# Shaping a nanobody against a bacterial DUF2200 protein

The target is a bacterial protein of the DUF2200 family. Its binding site combines helices and loops, with hydrophobic side chains lying among charged ones.

Target sequence: MAGHRIFGTPFASIYPHYVAKAERKGQRREDVDLVVCWLTGYDAAGLERALTTEVDLETFFAEAPAVTPYATQITGLICGVRVEEVEDPLMQQIRWMDKLVDEVARGKKLGSVLRGDDVDAARVRAGLPAGTPSVGSRA

The binder is a nanobody of 117 residues, starting from this sequence: QWQLVESGGGLVQAGGSLRLSCTASGFTFSNADFGWYRQTAGNEREWVAFILYSDIASYADSVKGRFTISRDNAKNTVYLQMNSLKPEDTAVYYCAAYDFYGTRESWGQGTPVTVSS

This is the structural model for those sequences.
């Protein structure tokens, strides 16, 4: 039974909704990618592999190269509850991701979203140069 | 005390439709995540569909395009609309809830679905 809990949701099923939420509010897909990569240590190629292989959330976070050293500073409310009060480690990582994407969508300054980390350095680490739209990927 | 009550199961012919409901009480519905699972005798429960507190839904490959999960926060109810049913969809269907904090997990008692050929 343990393998069929909420953690079996594919990351690829979540990601398009994150992008849609941010873009509906006028924010860029690249900033969604930035906060996900910053949180998990994936770079753009690793994120793309997670999307194409449809790994579940449990695997996505278990295989994350490096949880950000700023993780304990990801605090605050989402849906009326404080993210820092989540005790299950996997659920907390999921709620950290939810919180960061929500902050991007609301237009919070990226330096604040990354809890004071260097935004430009984070883009370089993730392989996400500013203004790098996907070329020719129309289906 | 968290309680989940499934309903809507029954006997249906292949190609038919059923809508399952899962009514929740005893907790804050709007910040919980929910899933539907199914189980046949002698086998492990199989994940079918999941819906987050934010209305983001996902599905097992075997049901994509045929099943739809939804939630109605005003009625504290999660639904599974099952269309184009096949005999292999025959199972007991369970609703599961997981709180925002990751400290509680609750399951209903299940509702049987039989799809005849």
């Amino acid at each position: 039974m343990a393998g069929h809990r909420i953690f079996g949701t594919p990351f690829a099923s979540i990601y398009p909704h994150y992008v849609a939420k941010a873009e509906r509010k006028g924010q860029r897909r690249e900033d969604v990618d930035l906060v996900v990569c910053w949180l998990t240590g994936y770079d753009a190629a690793g994120l793309e592999r997670a999307l194409t292989t449809e790994v579940d959330l449990e695997t996505f976070f278990a295989e994350a190269p490096a949880v950000t050293p700023y993780a304990t500073q990801i605090t605050g409310l989402i849906c009326g509850v404080r993210v820092e009060e989540v005790e299950d480690p996997l659920m907390q990582q999921i709620r950290w991701m939810d919180k960061l994407v929500d902050e991007v969508a609301r237009g919070k300054k990226l330096g604040s979203v990354l809890r004071g980390d260097d935004v430009d350095a984070a883009r370089v680490r993730a392989g996400l140069p500013a203004g790098t739209p996907s070329v020719g990927s129309r289906a | 005390q968290w309680q989940l009550v499934e309903s809507g199961g029954g006997l249906v012919q292949a190609g038919g439709s059923l809508r399952l409901s899962c009514t929740a009480s005893g907790f804050t519905f709007s910040n919980a995540d929910f899933g539907w699972y199914r189980q046949t005798a002698g086998n492990e429960r199989e994940w079918v569909a999941f819906i987050l507190y934010s209305d983001i839904a996902s599905y097992a490959d075997s049901v994509k395009g045929r099943f739809t999960i939804s939630r109605d926060n005003a009625k504290n109810t999660v639904y599974l609309q099952m269309n184009s049913l096949k005999p292999e969809d025959t199972a007991v269907y369970y609703c599961a809830a997981y709180d925002f904090y990751g400290t509680r997990e609750s399951w209903g008692q299940g509702t049987p679905v039989t799809v005849s050929s």

All structures and binding effects described here are computed, and none has been measured. Numbering runs sequentially along each chain, without an antibody scheme.

At the start, the binder's CDR1 loop sets Asn31 against target Cys79 and forms a salt bridge from Asp33 to target Arg95. In CDR2, Phe50, Leu52 and Ile56 cover target Ile6, Ile14 and His17, while Tyr53 hydrogen-bonds to target Asp98. In CDR3, Phe100 and Tyr101 lie against target Val81 and Val86. Each round alters the best design so far, called the parent.

## Round 1: D99G

Problem: What happens when D99G replaces an aspartate in the binder's CDR3 with glycine?

Solution: The variant is less likely to bind, by the model, so the parent stays. Asp99 only grazes target Arg95, yet the glycine variant cannot be placed reliably on the target. So faint a contact explains little, though glycine may loosen the loop that presents neighboring Phe100.

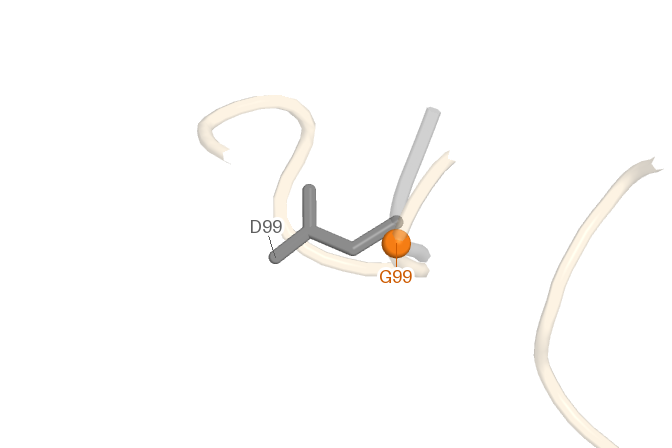
The D99G swap, with the old side chain in gray and the new residue in orange; target residues, blue in close-ups, are too distant to appear here. In every panel, a dashed line is a polar contact in that particular model; the discussion ignores those that don't recur across predictions.

## Round 2: A57T

Problem: Does it matter if A57T gives a CDR2 alanine the branch and hydroxyl of threonine?

Solution: The swap is predicted to be harmless but no real help, and it is not kept. Both residues merely brush target Ser13 and His17, suggesting a position at the rim with room to spare.

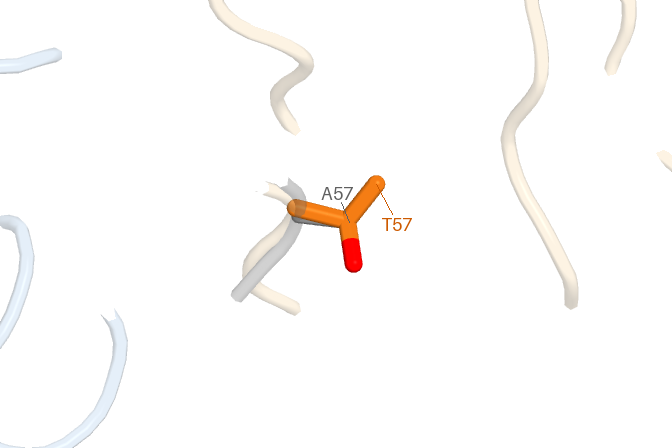
The A57T swap, with no target residue near enough to show.

## Round 3: E105D

Problem: E105D shortens an acidic CDR3 side chain by one carbon. What follows?

Solution: The modelled interaction is about the same, and the parent stays. Glu105 has no lasting contact with the target, and Asp105 only skims target Met1. With the charge preserved, little changes at the interface.

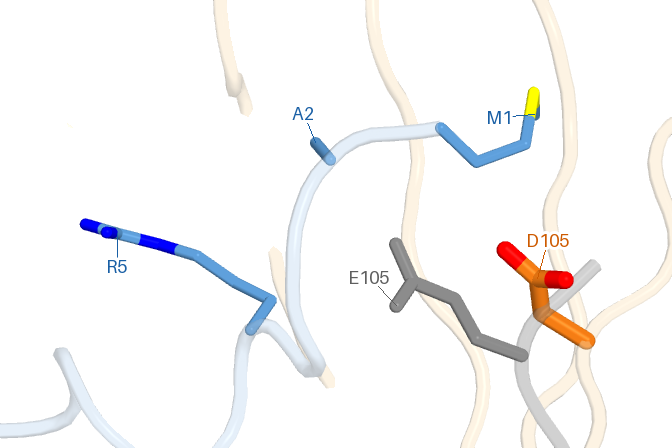
The E105D swap near target Met1, Ala2 and Arg5.

## Round 4: Y98W

Problem: How does the binder fare when Y98W enlarges an aromatic side chain in CDR3?

Solution: The calculation favors the swap, and this variant becomes the parent. Binder Tyr98 makes no consistent target contact, whereas Trp98 rests against target Met1 and His4. The broader indole ring probably reaches a surface at the target's N-terminus that tyrosine leaves uncovered.

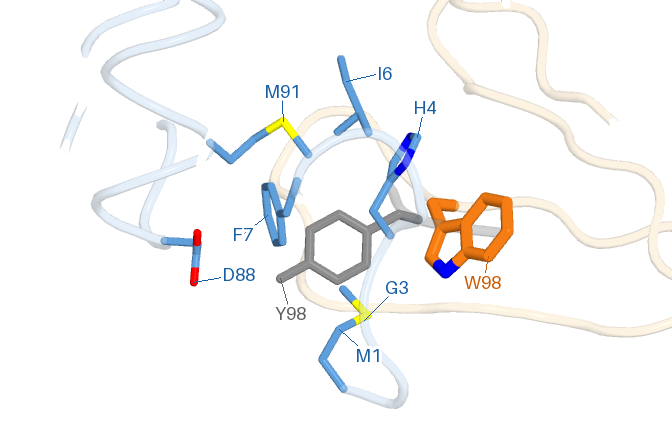
The Y98W swap among target residues including Met1, Gly3, His4 and Met91.

## Round 5: D33Q/F100L

Problem: D33Q/F100L removes a charge from CDR1 and trades a CDR3 ring for leucine. What is the effect?

Solution: The pair is expected to reduce affinity greatly and is dropped. In the parent, Asp33 hydrogen-bonds to target His4 and pairs with the charge of target Arg95. Binder Phe100 nestles among target Ile78, Val81, Val86 and Arg95, with a backbone hydrogen bond to that arginine.

The variant has no dependable binding position. Glutamine cannot form the salt bridge and leucine offers less surface, so either swap, or both, could be responsible.

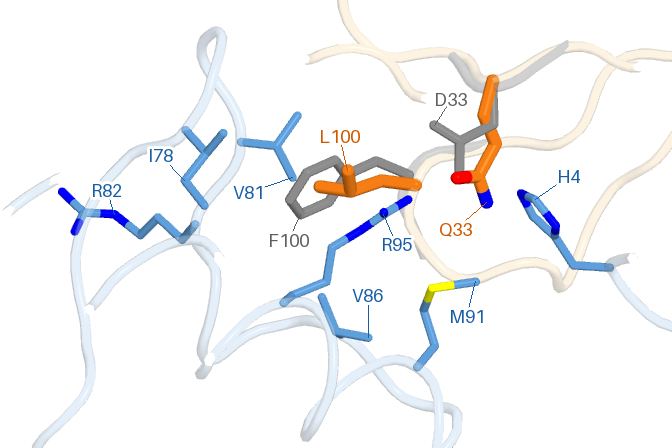
D33Q/F100L overlaid on the parent's pose, with target residues including His4, Ile78, Val81, Val86 and Arg95.

## Round 6: L52V

Problem: What comes of L52V, which keeps a CDR2 residue hydrophobic but shortens it?

Solution: The modelled interaction gets much weaker, so Leu52 stays. In this parent it leans on target Ile6, and with valine the model finds no convincing arrangement of the complex. Valine branches closer to the backbone, and may fall short of the target helix or disturb the shape of CDR2.

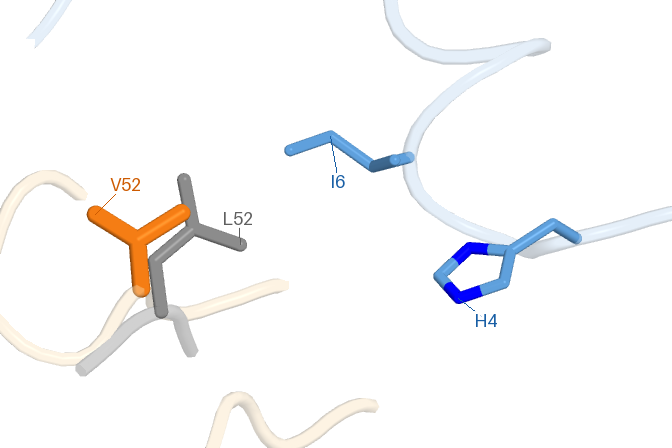
The L52V swap beside target His4 and Ile6.

## Round 7: D55G/A57T

Problem: D55G/A57T puts a glycine into CDR2 and revisits threonine two places along. How do they do together?

Solution: The pair is predicted to be helpful, and both swaps enter the parent. Binder position 55 makes no stable target contact before or after, while position 57 goes from brushing target His17 to forming a backbone hydrogen bond with it.

A57T alone made no difference on an earlier parent, so glycine may let the loop settle, or losing the negative charge may help. D55G is not tested alone, which leaves the credit with the pair.

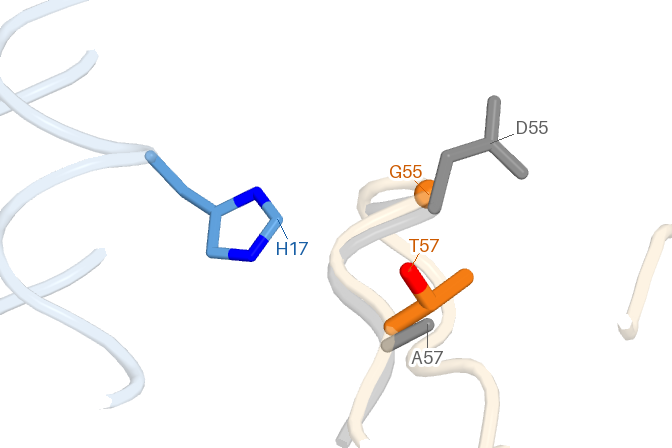
The D55G/A57T swaps with target His17.

## Round 8: Y101S

Problem: What happens when Y101S exchanges a large CDR3 ring for a small polar side chain?

Solution: The design is more likely to bind, by the model, and Ser101 is carried forward. Tyr101 lies against target Val81, Glu85 and Val86, whereas serine only skims target Glu85 through Asp88 and Met91. Binder Asn31 also loses its contact with target Val81.

Reduced contact does not explain a gain. One possibility is that serine lets this acidic target loop stay hydrated and uncrowded.

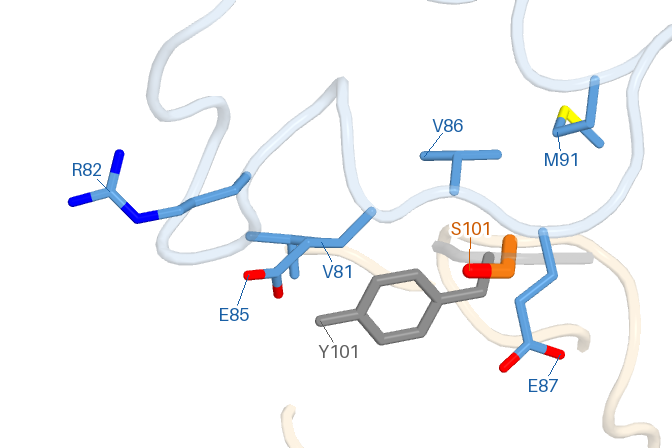
The Y101S swap beside target Val81, Arg82, Glu85, Val86, Glu87 and Met91.

## Round 9: F100Y

Problem: F100Y adds a hydroxyl to a CDR3 phenylalanine. What does that do?

Solution: The swap is strongly disfavored by the calculation, and Phe100 remains. Tyr100 keeps most of the old contacts, trades target Val86 for Cys79 and hydrogen-bonds to target Asp98. However, the binder shifts, losing the hydrogen bonds from its Asp33 to target His4 and from its Tyr53 to target Asp98. Satisfying the new hydroxyl appears to cost the fit elsewhere.

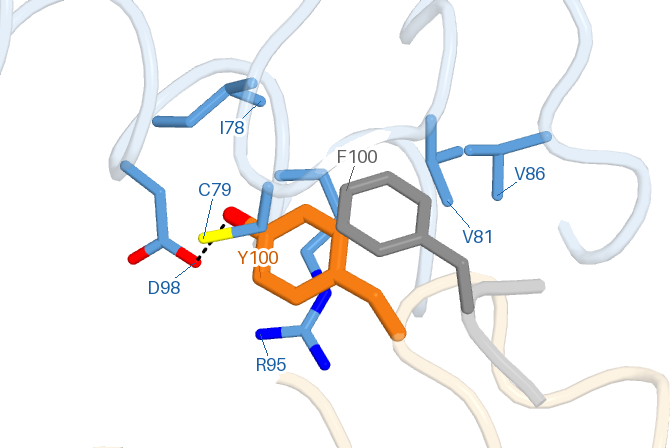
The F100Y swap among target Ile78, Cys79, Val81, Val86, Arg95 and Asp98.

## Round 10: F50A/I56V

Problem: What results when F50A/I56V makes two hydrophobic CDR2 side chains smaller?

Solution: The model rates binding as far less likely, and neither swap is kept. Phe50 spans target Arg5, Ile6 and Thr9, all of which alanine gives up. Val56 retains target Ile14 and His17 but exchanges Tyr18 for Ser13.

The binder also moves: its Ser58 meets target Thr9, its Tyr53 leaves target Ile78, and its Phe100 slides from target Val86 to Cys79. Lost hydrophobic cover is a plausible cause, though the two swaps' shares cannot be separated.

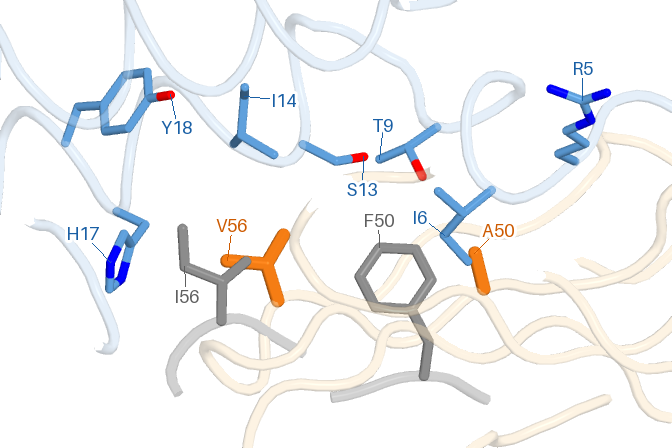
The F50A/I56V swaps with target residues including Arg5, Ile6, Thr9, Ile14, His17 and Tyr18.

## Round 11: F50I

Problem: How does F50I do, placing a branched hydrophobic side chain at the same CDR2 position?

Solution: It is predicted to be very harmful, so the parent stands. Ile50 still meets target Arg5 and Ile6 but misses Thr9, and binder Trp98 loses target Gly3. New contacts from binder Phe100 to target Cys79 and binder Thr103 to target Glu87 apparently do not compensate. The ring's flat shape and reach seem to matter beyond hydrophobicity alone.

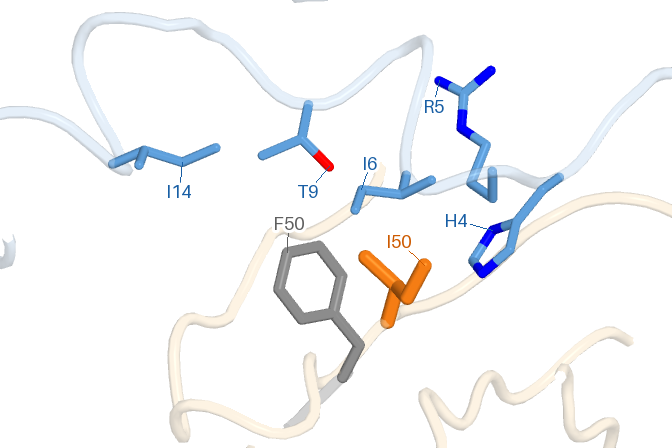
The F50I swap near target His4, Arg5, Ile6, Thr9 and Ile14.

## Round 12: S101L

Problem: S101L replaces a CDR3 serine with leucine. Which way does the prediction move?

Solution: Affinity is expected to fall sharply, and serine is retained. Leucine presses against target Glu85 and Val86, where serine makes only glancing contact. Both tyrosine and leucine thus touch this loop more firmly and fare worse, suggesting that bulk beside its acidic side chains carries a cost.

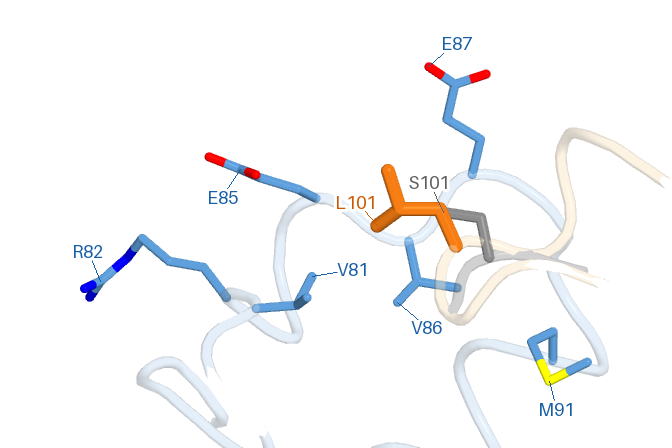
The S101L swap beside target residues including Val81, Glu85, Val86 and Glu87.

## Round 13: F50Y/T57A

Problem: Within CDR2, F50Y/T57A adds a hydroxyl to a ring and restores an original alanine. What is the outcome?

Solution: The modelled interaction becomes far weaker, and the pair is discarded. Tyr50 holds target Arg5 and Ile6 but not Thr9, and Ala57 loses what is, in this parent, a light touch on target His17. Binder Tyr53 and Trp98 also part from target Ile78 and Gly3, respectively. The resemblance to F50I hints at position 50, but T57A may contribute.

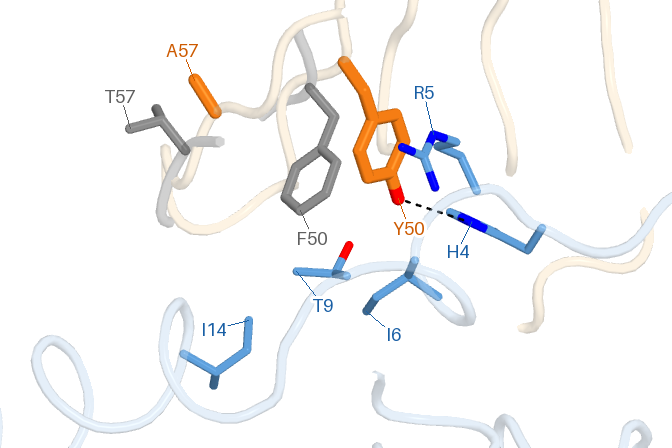
The F50Y/T57A swaps with target His4, Arg5, Ile6, Thr9 and Ile14.

## Round 14: F100D/T103Y

Problem: What if F100D/T103Y turns one CDR3 ring into an acid and adds a ring farther along?

Solution: The calculation heavily disfavors the combination, leaving the parent unchanged. Phe100 sits in the patch formed by target Ile78, Val81 and Val86, while Thr103 just reaches target Glu87 and Asp88. The variant yields no trustworthy placement. Burying a charge in that nonpolar patch is probably costly, although the tyrosine's own effect is unknown.

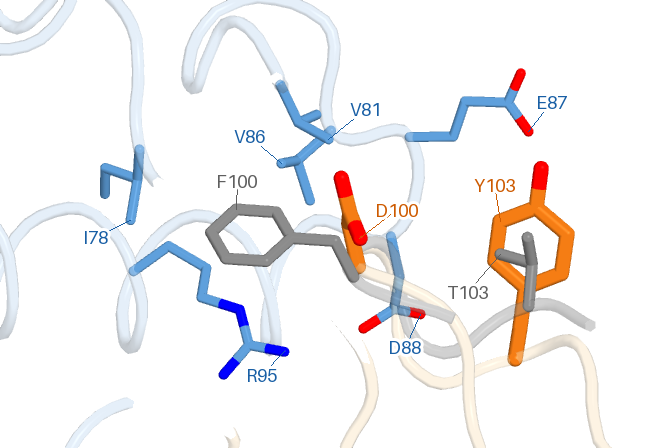
F100D/T103Y overlaid on the parent's pose, with target Ile78, Val81, Val86, Glu87, Asp88 and Arg95.

## Round 15: S54D

Problem: S54D introduces a negative charge into CDR2. How does the design respond?

Solution: It is much less likely to bind, by the model, and the swap is dropped. Ser54 has no regular target partner, but Asp54 brings its charge close to target Asp98. Repulsion between the two acids probably outweighs the packing that binder Tyr53 gains against the same target residue.

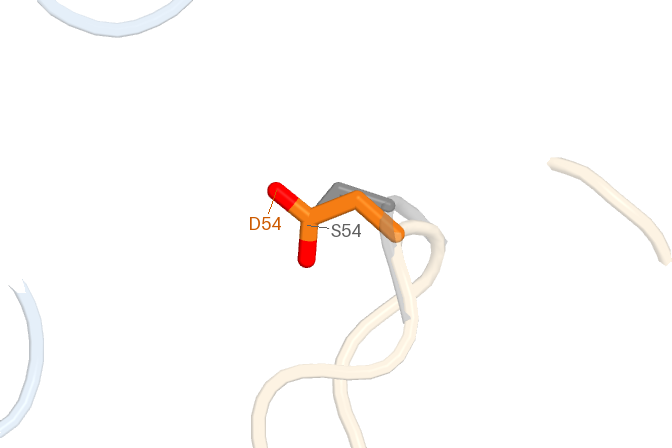
The S54D swap, with no target residue close enough to be drawn.

## Round 16: S54N

Problem: What about S54N, which puts an amide at that CDR2 position?

Solution: This swap is expected to enhance affinity and joins the parent. Unlike serine, Asn54 lightly touches target Asp98, and binder Tyr53 again gains packing there. Asparagine resembles aspartate in size, so it plausibly allows the same closer fit without the repulsion.

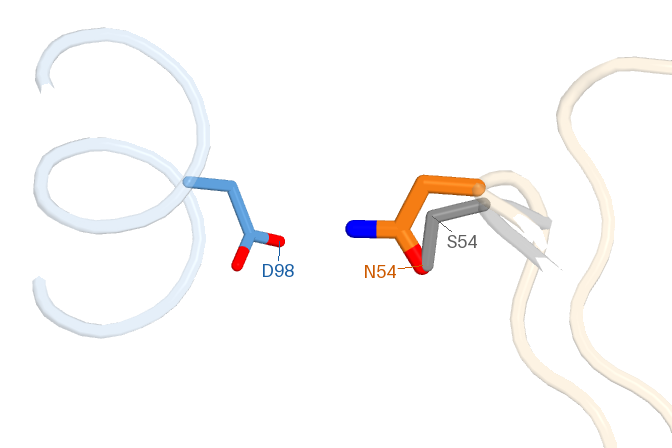
The S54N swap beside target Asp98.

## What this target wants from a binder

The best design overall carries S54N/D55G/A57T/Y98W/Y101S. By the model, it is far more likely to bind than the starting nanobody, and its interface is predicted with confidence.

Final sequence: QWQLVESGGGLVQAGGSLRLSCTASGFTFSNADFGWYRQTAGNEREWVAFILYNGITSYADSVKGRFTISRDNAKNTVYLQMNSLKPEDTAVYYCAAWDFSGTRESWGQGTPVTVSS

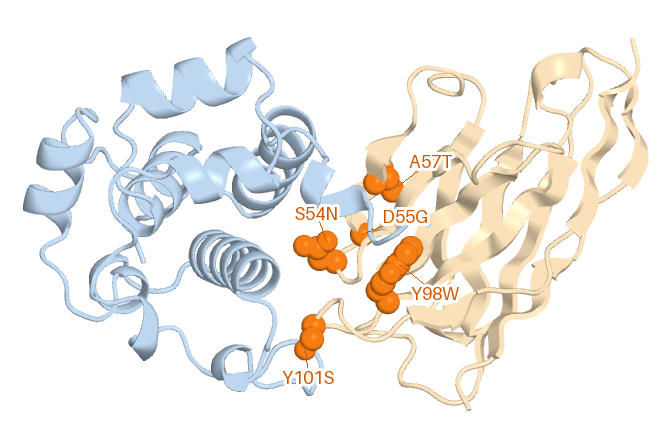
The whole final complex, with the target in pale blue, the binder in pale orange and side chains that differ from the start as orange spheres.

The predictions favor a core built around target Arg95, with binder Asp33 supplying a salt bridge and Phe100 covering the adjacent hydrophobic patch. Binder Tyr53 hydrogen-bonds to target Asp98, and binder Asn31 to the backbone of target Cys79. Toward the target's N-terminus, they favor phenylalanine at binder position 50, leucine at 52 and tryptophan at 98, with framework Trp47 resting on target Arg5 and binder Ile56 on target Ile14, His17 and Tyr18.

Around that core, the calculations prefer a neutral amide at binder position 54, Gly55 together with Thr57, and a small polar residue at 101. They disfavor an acid facing target Asp98, bulk at binder position 101, glycine at 99 and valine at 52. Every tested variant that replaces binder Phe50 or Phe100 is predicted to bind far more weakly, even when the replacement is as similar as tyrosine.